# Substitutions in a minibinder against a DUF386 protein

The starting design is an 85-residue minibinder directed at a DUF386 domain-containing protein from Negativicutes. All structures and binding outcomes here are computational predictions, not assay results.

Target sequence, possibly one domain of the protein: MIYGNIHQQETYEFLPAAIRRCLTFARTPEFAALATGSHPIEGKECFVNIASYTTKPEAECSWEAHKDYLDIHILSEGSEYIDIAFLENMKLGAYHKDSDYQEVTGKSQARVLLQPGDFLICFPEDGHKPGIAAETPAPLKKGIFKVRI

Starting design: GEDIKEIKEKDMIDILRKHFKSPEEADLDSIIDVLNNDPYGAFLRGAEYDPETDTVTVIYSNVPGGGLLTYPKDEFIAKVKEALQ

The two are predicted to dock like this:
């Protein structure tokens, strides 16, 4: 997993081109203006899901992981905590192949705060629990880029 | 606060309204096929039917309140058909 900010361009020049393309797009007004829903970037190889919701207490949030895609969570409005853990240390439930959704339970190893412009890259080995209220439940807007592995 | 279930269900219904023009077109197999092959929702990733429990589970990601909503089959179909009217 990689935690950073989209405005630190030089720091992230080492990342693969597919990821850098997503970070570049995230800096544009076009990204900020995208409507809620899924938007193709390169067919099924790369797309972004634009989501808005109200954050919740940690106990009401769920762990997940993905096998076929990595996630890039980029916050545009509001804030959230995302709990993270390596899947090796987690209990795996059912894997829903058509949804690329791995059910995960277990203990958090770390917590990151996302504010506008912050990102978290989650690889297939990274369990993550998004949507956690940083203080009280509050609305947010974010993009979740999916890059096929 | 907020109604996460309503947000999830709206995400699903918005997808289904793009693909079905009337309630009569929306049988279970067609609904699941659309949700698995055209998941353009903010949260929705797919759906599964379990014949042993006679339930439909809709799978969502990156949203609080869990990734799964499970419905009895007949309740699910009725909900979809009502939303398509």
């Amino acid at each position: 997993m990689i935690y950073g900010n989209i405005h630190q361009q030089e720091t992230y020049e080492f990342l693969p081109a597919a990821i850098r393309r997503c970070l570049t797009f995230a800096r544009t007004p076009e990204f900020a203006a995208l409507a809620t829903g899924s938007h193709p970037i390169e067919g099924k190889e790369c797309f972004v899901n634009i989501a808005s919701y109200t954050t919740k207490p940690e106990a009401e949030c769920s762990w997940e992981a993905h096998k076929d895609y990595l996630d890039i969570h980029i916050l545009s409005e509001g804030s959230e905590y995302i709990d993270i853990a390596f899947l090796e240390n987690m209990k795996l439930g059912a894997y829903h192949k058509d949804s690329d959704y791995q059910e995960v339970t277990g203990k958090s190893q770390a917590r990151v705060l996302l504010q506008p412009g912050d990102f978290l890259i989650c690889f297939p080995e990274d369990g993550h629990k998004p949507g956690i209220a940083a203080e009280t439940p509050a609305p947010l807007k974010k993009g979740i880029f999916k890059v096929r592995i | 606060g907020e109604d996460i279930k309503e947000i999830k269900e709206k995400d699903m219904i918005d997808i289904l309204r793009k693909h079905f023009k009337s309630p009569e077109e929306a049988d279970l197999d067609s609904i699941i096929d659309v949700l698995n092959n055209d998941p353009y929702g903010a949260f929705l990733r797919g759906a599964e039917y379990d014949p042993e429990t006679d339930t439909v589970t809709v799978i969502y990601s990156n949203v609080p309140g869990g990734g799964l909503l499970t419905y009895p089959k007949d309740e699910f179909i009725a909900k979809v058909k009502e939303a398509l009217q």

The binder sits mainly on its strands and loops. Its I59 packs against target H96, S99 and Y101, with binder R45, G46, E48 and L68 also meeting this patch. The binder loop from N62 to G66 hydrogen-bonds to target E60, S62, E64 and H73, and sets P64 against target Y53, K56 and G131. In another binder loop, Y40 meets target S38, and F43 rests on target A51 and Y53.

Each design is made from the best design so far and compared with it.

## Design 1: V58A

After V58A, the predicted affinity for the target is higher. Position 58, in the binder's second strand, has no steady target contact as valine or alanine. Elsewhere, binder Y40 stops packing on target S38. The contacts do not explain the gain. V58A is carried forward.

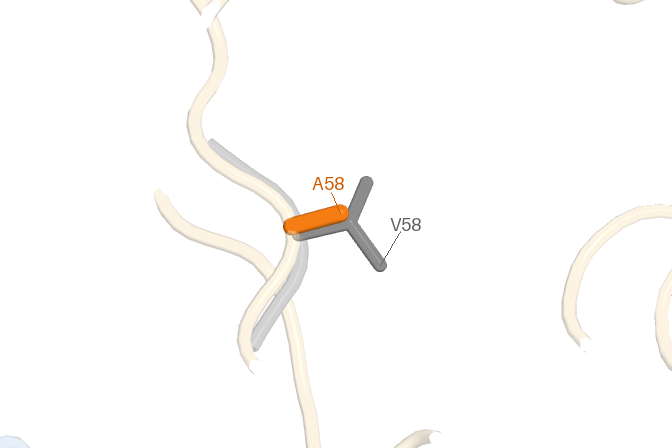
V58A, with the old side chain gray and the new one orange; target residues, blue in these close-ups, are too distant to be drawn here. Only one of the repeated predictions is pictured each time, with dashes for its possible hydrogen bonds; a bond that most other predictions lack is treated as absent in the text.

## Design 2: I59V

Judged against the best design so far, the I59V variant's modelled hold is looser. Valine at this second-strand position still packs on target H96, S99 and Y101, and binder L68 gains contact with target H96. One carbon shorter than isoleucine, valine probably fills the same space less completely. I59 stays.

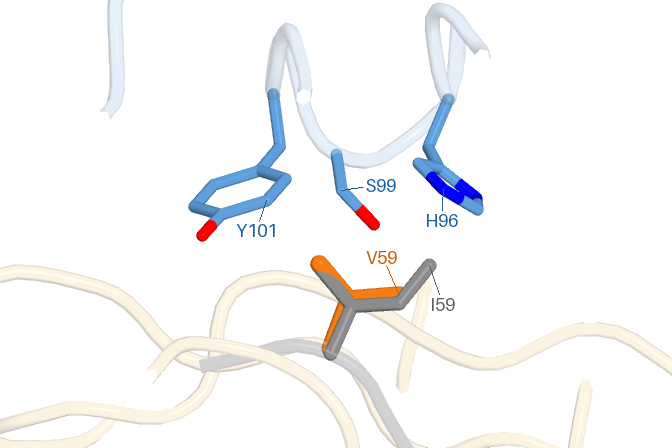
I59V with target H96, S99 and Y101.

## Design 3: G46A

G46A is predicted to underperform the best design so far by a wide margin. G46, in the binder's first strand, hydrogen-bonds through its backbone to target S99. With alanine, no reliable bound arrangement emerges. So close an approach may leave no room for even a methyl group, and the glycine is kept.

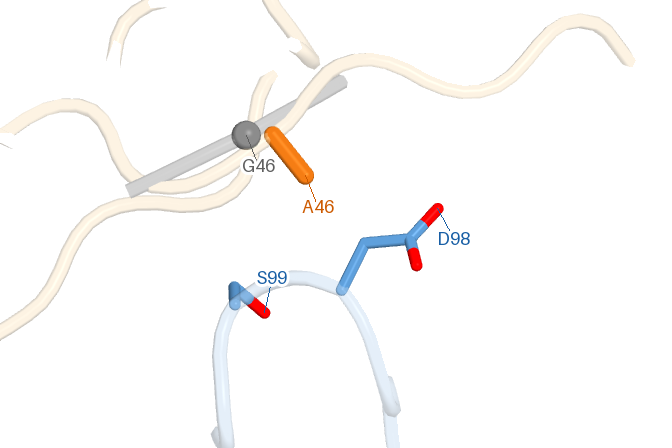
G46A with target D98 and S99.

## Design 4: N37A/E48R

After N37A/E48R, the computed affinity is far lower, and the binder's placement becomes uncertain. Binder N37, in a loop, only grazes target K44, whereas first-strand E48 packs on and hydrogen-bonds to target H96. Replacing that carboxylate with a longer, positive side chain is the likelier cause, but the two effects cannot be separated. Neither substitution is kept.

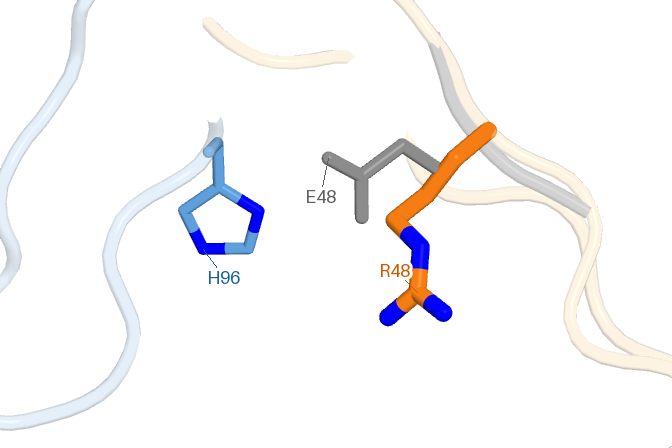
E48R, laid onto the earlier design's pose, with target H96.

## Design 5: Y40S/S61F

The Y40S/S61F variant's predicted hold is much looser than that of the best design so far, with no dependable pose. Both positions lie in binder loops. Y40 makes a backbone-to-backbone hydrogen bond with target S38, and S61 now hydrogen-bonds to target E64. Phenylalanine lacks serine's hydroxyl and may crowd this polar site, though Y40S could contribute too. Both are set aside.

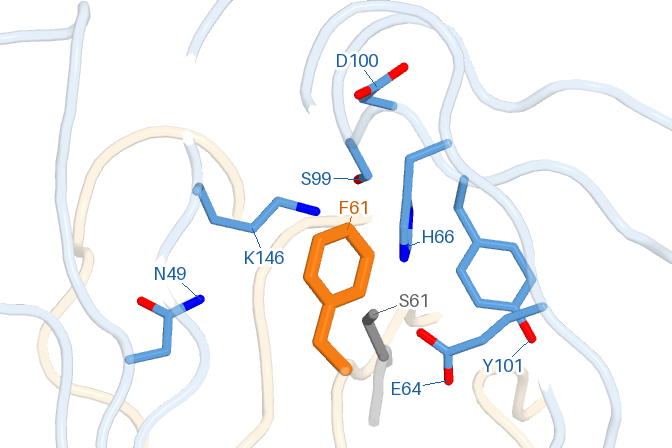
S61F with nearby target residues, including E64, H66 and Y101.

## Design 6: P64K

In the prediction, P64K falls far short of the best design so far. The binder's proline packs against target Y53, K56 and G131, while the lysine variant finds no convincing position on the target. Proline's compact ring probably both fits this site and stiffens the loop. Lysine is flexible and would bring positive charge near target K56. P64 remains.

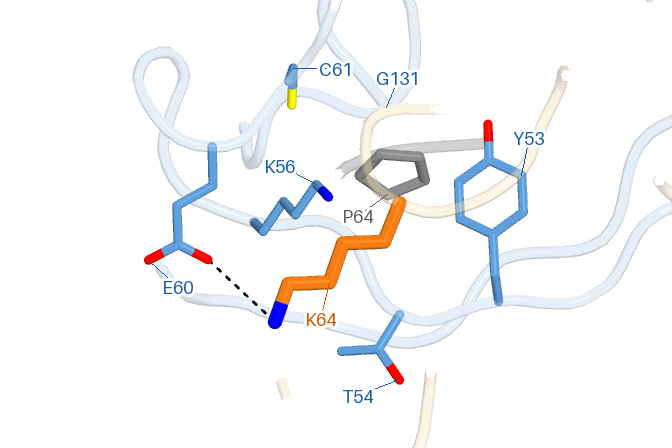
P64K with target residues including Y53, K56, C61 and G131.

## Design 7: P39F/L68V

With P39F/L68V, the expected affinity drops sharply. Binder loop position 39 only brushes target S38, before and after. In the binder's third strand, L68 packs on target Y101 and E103, whereas valine merely skims H96 and E103. The shorter side chain's loss of packing is a plausible cause, but removing a proline may also disturb the other loop. The pair is dropped.

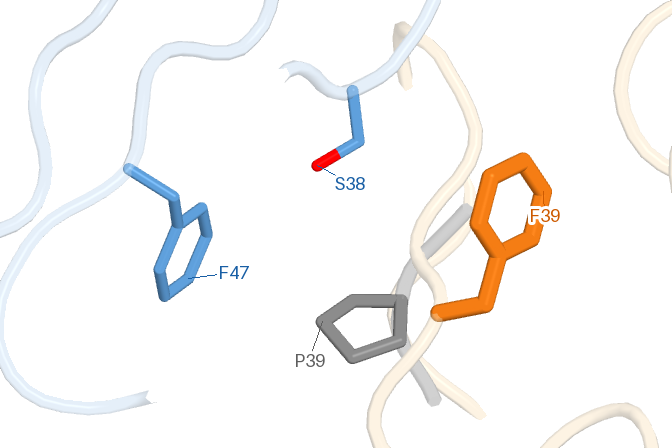
P39F with target S38 and F47.

## Design 8: I59S/P64F

The modelled hold of I59S/P64F is far looser than that of the best design so far, and its pose is unresolved. Serine removes most of the nonpolar surface that binder I59 offers target H96, S99 and Y101. Phenylalanine puts a large ring where binder P64 meets target Y53, K56 and G131. Either could account for the loss, and neither is retained.

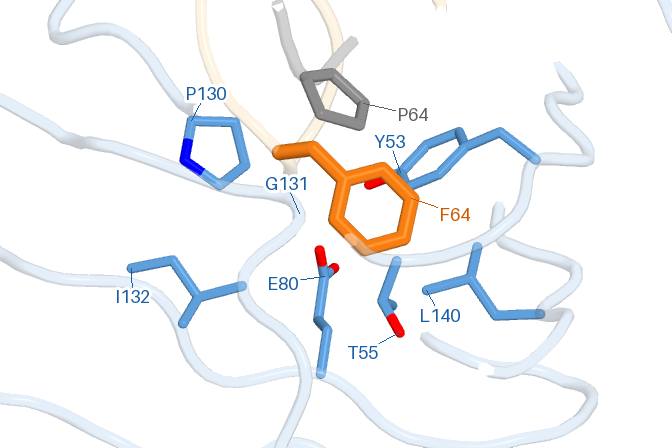
P64F, laid onto the earlier design's pose, with target residues including Y53, P130 and G131.

## Design 9: G41V

G41V is predicted to perform much worse than the best design so far. This binder loop glycine lightly touches target G37, S38 and N49, and valine just reaches the latter two. Farther away, binder G46 loses its hydrogen bond to target S99, and binder N62 its packing on target H73. A branched side chain may reshape the loop and shift the binder, so G41 stays.

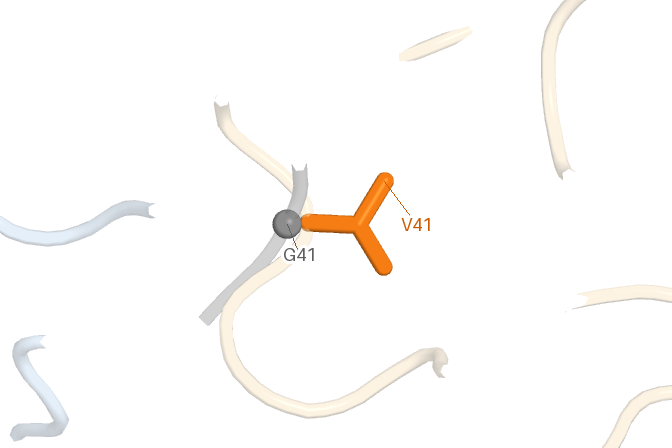
G41V, with no target residue close enough to be drawn.

## Design 10: R45K/P64I

After R45K/P64I, the predicted affinity is far lower, and no trustworthy complex forms. Binder R45, in the first strand, packs on target S99; lysine keeps its charge but changes its shape. Isoleucine is nonpolar, but lacks the ring that binder P64 sets against target Y53, K56 and G131. The result fits a need for proline, although R45K is not tested alone. Both are discarded.

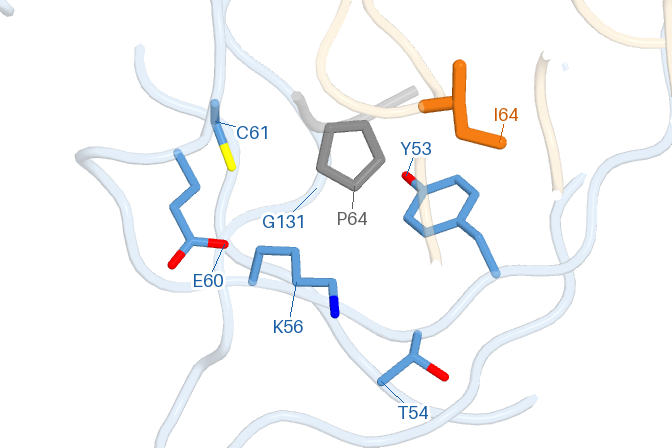
P64I, laid onto the earlier design's pose, with target residues including Y53, K56 and G131.

## Design 11: A42L/G67W

Against the best design so far, A42L/G67W has a much looser computed hold and no settled pose. Binder A42 packs on target A51 at this stage, and binder G67 lies at the fringe of target Y101. Both substitutions enlarge small loop residues, so crowding or loop distortion at either site is plausible. Neither goes forward.

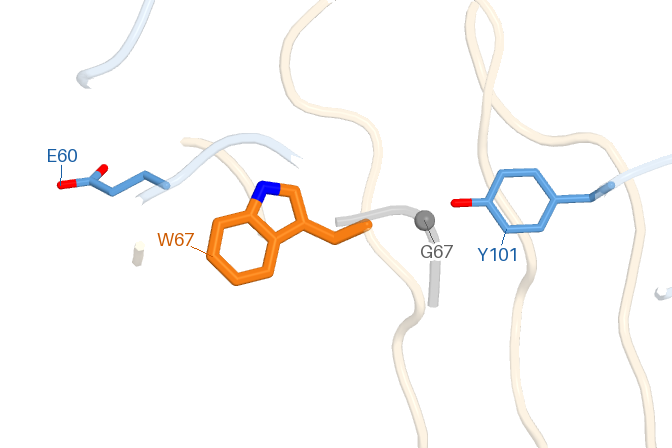
G67W, laid onto the earlier design's pose, with target E60 and Y101.

## Design 12: Y40R/F43V

Y40R/F43V is predicted to outperform the best design so far. Binder position 40 trades its backbone hydrogen bond with target S38 for a hydrogen bond from arginine to the backbone of target D98. Binder F43 packed on target A51 and Y53, while valine hardly reaches A51.

Binder I7 and V63 now pack on target Y53, and binder N36 on target D98. Removing the phenyl ring may let the binder settle differently around Y53, but neither substitution can be credited alone. Both join V58A.

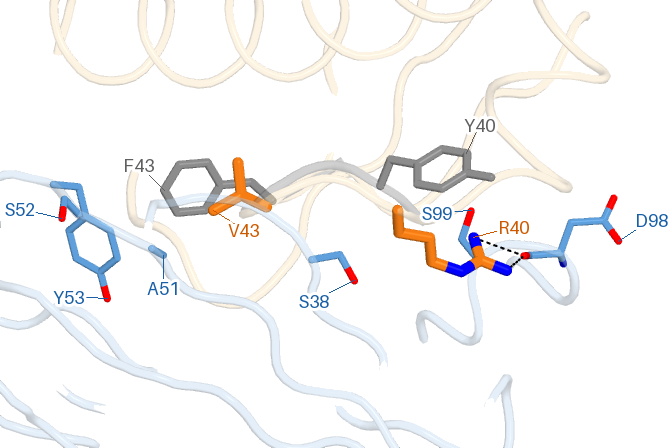
Y40R/F43V with target residues including S38, A51, Y53 and D98.

## Design 13: A42Q

After A42Q, the modelled affinity is lower. The binder's alanine now packs on target G37. Glutamine instead packs on target T36 and A51 and hydrogen-bonds to the backbone of S52, while binder R40 gains a backbone bond with target S38. These added contacts do not explain the decline, though confining a long polar side chain may cost more than it returns. A42 is kept.

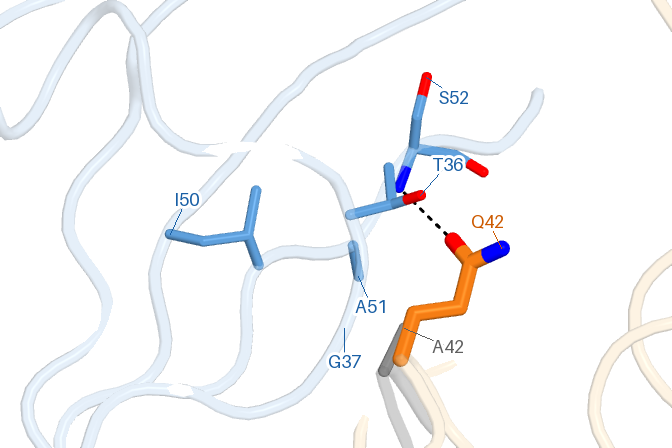
A42Q with target T36, G37, I50, A51 and S52.

## Design 14: G1S

Judged against the best design so far, the G1S variant's predicted hold is firmer. Glycine at the binder's N-terminus only grazes target E60, and serine grazes both K56 and E60. A small polar group suits these charged neighbours, but such faint contacts leave the gain unexplained. G1S is carried forward with V58A, Y40R and F43V.

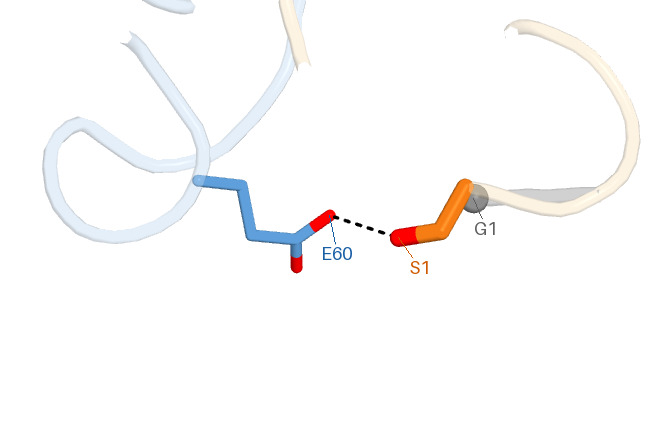
G1S with target E60.

## Design 15: I59M

I59M is computed to fall well below the best design so far. Methionine keeps isoleucine's packing on target H96 and S99 but loses Y101. Binder L68 also stops packing on target Y101 and E103, although binder S1 gains packing on target K56. Together with I59V, this suggests that the patch needs isoleucine's particular size and branching. I59 stays.

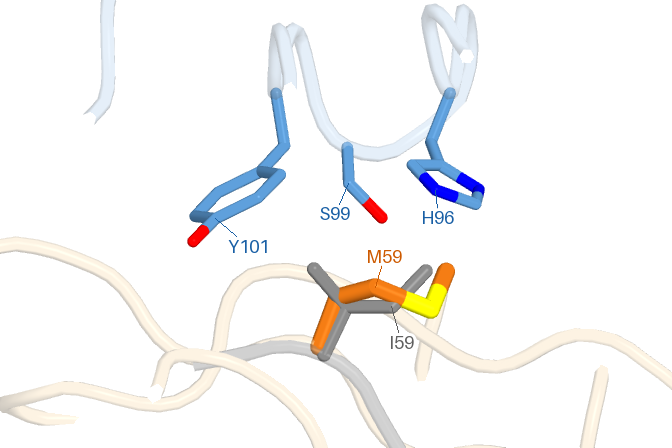
I59M with target H96, S99 and Y101.

## Design 16: G46D

With G46D, the predicted affinity is far lower. The binder's backbone bond to target S99 gives way to a complex with no reliable geometry. Aspartate would add negative charge near target D98, but uncharged alanine also fares badly here. Lack of room, or a backbone shape that favors glycine, better fits both results. G46 is retained.

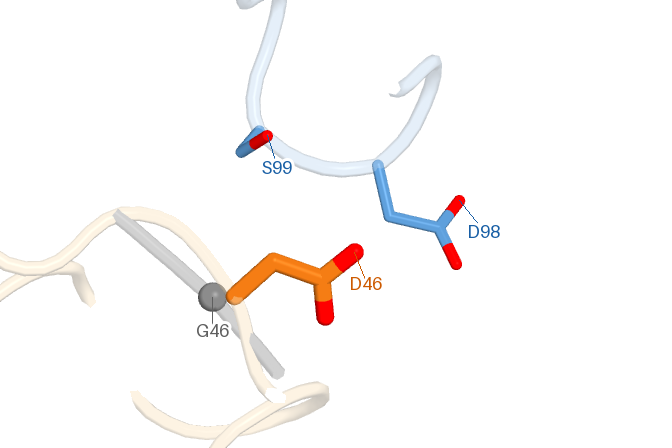
G46D with target D98 and S99.

## Design 17: R40M

The R40M variant's modelled hold is neither firmer nor looser than that of the best design so far. Methionine gives up the binder arginine's hydrogen bond to the backbone of target D98 and only skims target S38. That bond therefore seems dispensable, and is unlikely by itself to explain the gain in design 12. R40 remains in place.

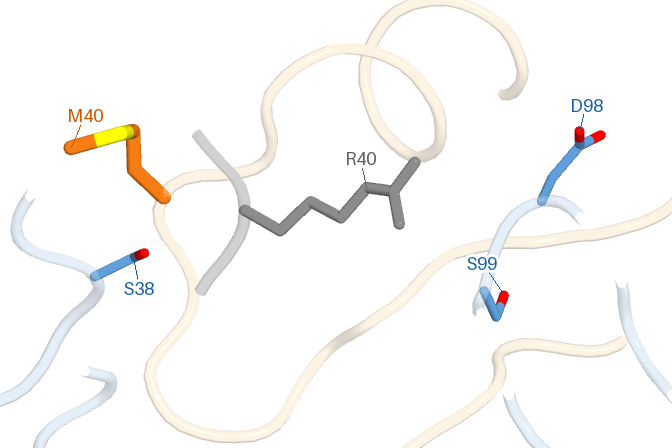
R40M with target S38, D98 and S99.

## Design 18: G65R

G65R is predicted to trail the best design so far by a large margin. Binder G65 makes a backbone-to-backbone hydrogen bond with target E60, and the arginine variant cannot be placed with confidence. Although arginine could in principle pair with that glutamate, the loop probably needs glycine to turn and approach closely. The substitution is dropped.

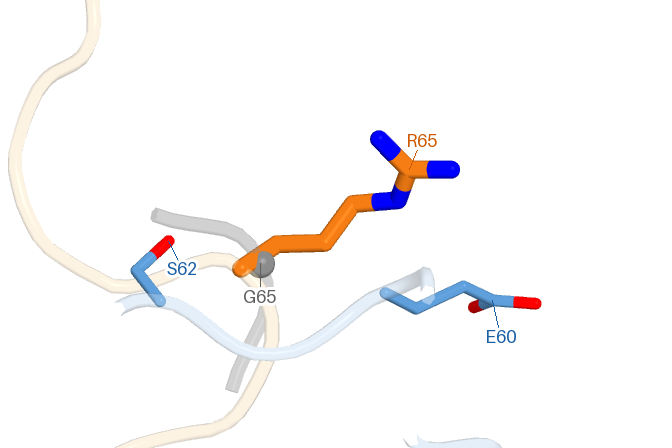
G65R with target E60 and S62.

## The final design

The best design overall is design 14, which carries G1S, Y40R, F43V and V58A. Its predicted binding is far better than that of the starting design, and its interface is modelled with confidence.

Final sequence: SEDIKEIKEKDMIDILRKHFKSPEEADLDSIIDVLNNDPRGAVLRGAEYDPETDTVTAIYSNVPGGGLLTYPKDEFIAKVKEALQ

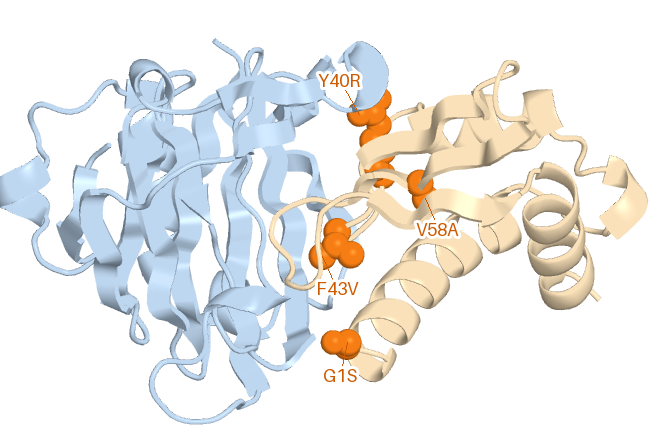
The final complex, with the target pale blue, the binder pale orange and side chains that differ from the start as orange spheres.

## What the target wants from a binder

At target H96, S99 and Y101, the predictions favor isoleucine at binder position 59 and glycine at 46, whose backbone bonds to S99. Binder R45 packs on target S99, E48 hydrogen-bonds to target H96, and L68 covers target Y101 and E103. These last three are prudent to keep, though each is changed only within a pair.

In the binder loop from 61 to 66, the predictions favor proline at 64, against target Y53, K56, C61 and G131, and glycine at 65, bonded to the backbone of target E60. The polar binder residues S61 and N62 bond to target E64, with N62 also engaging H73 and I144, and the backbone of binder G66 bonds to target S62. Nearby, binder I7 and V63 pack on target Y53, and binder D3 forms a salt bridge with target K56.

At the margins, the predictions favor serine at binder position 1 and alanine at 58, for reasons the contacts do not reveal. They also favor valine at 43 together with arginine or methionine at 40. They argue against enlarging binder G41, A42, G46 or G65, replacing P64, or reshaping I59, even when the new side chain promises extra contacts.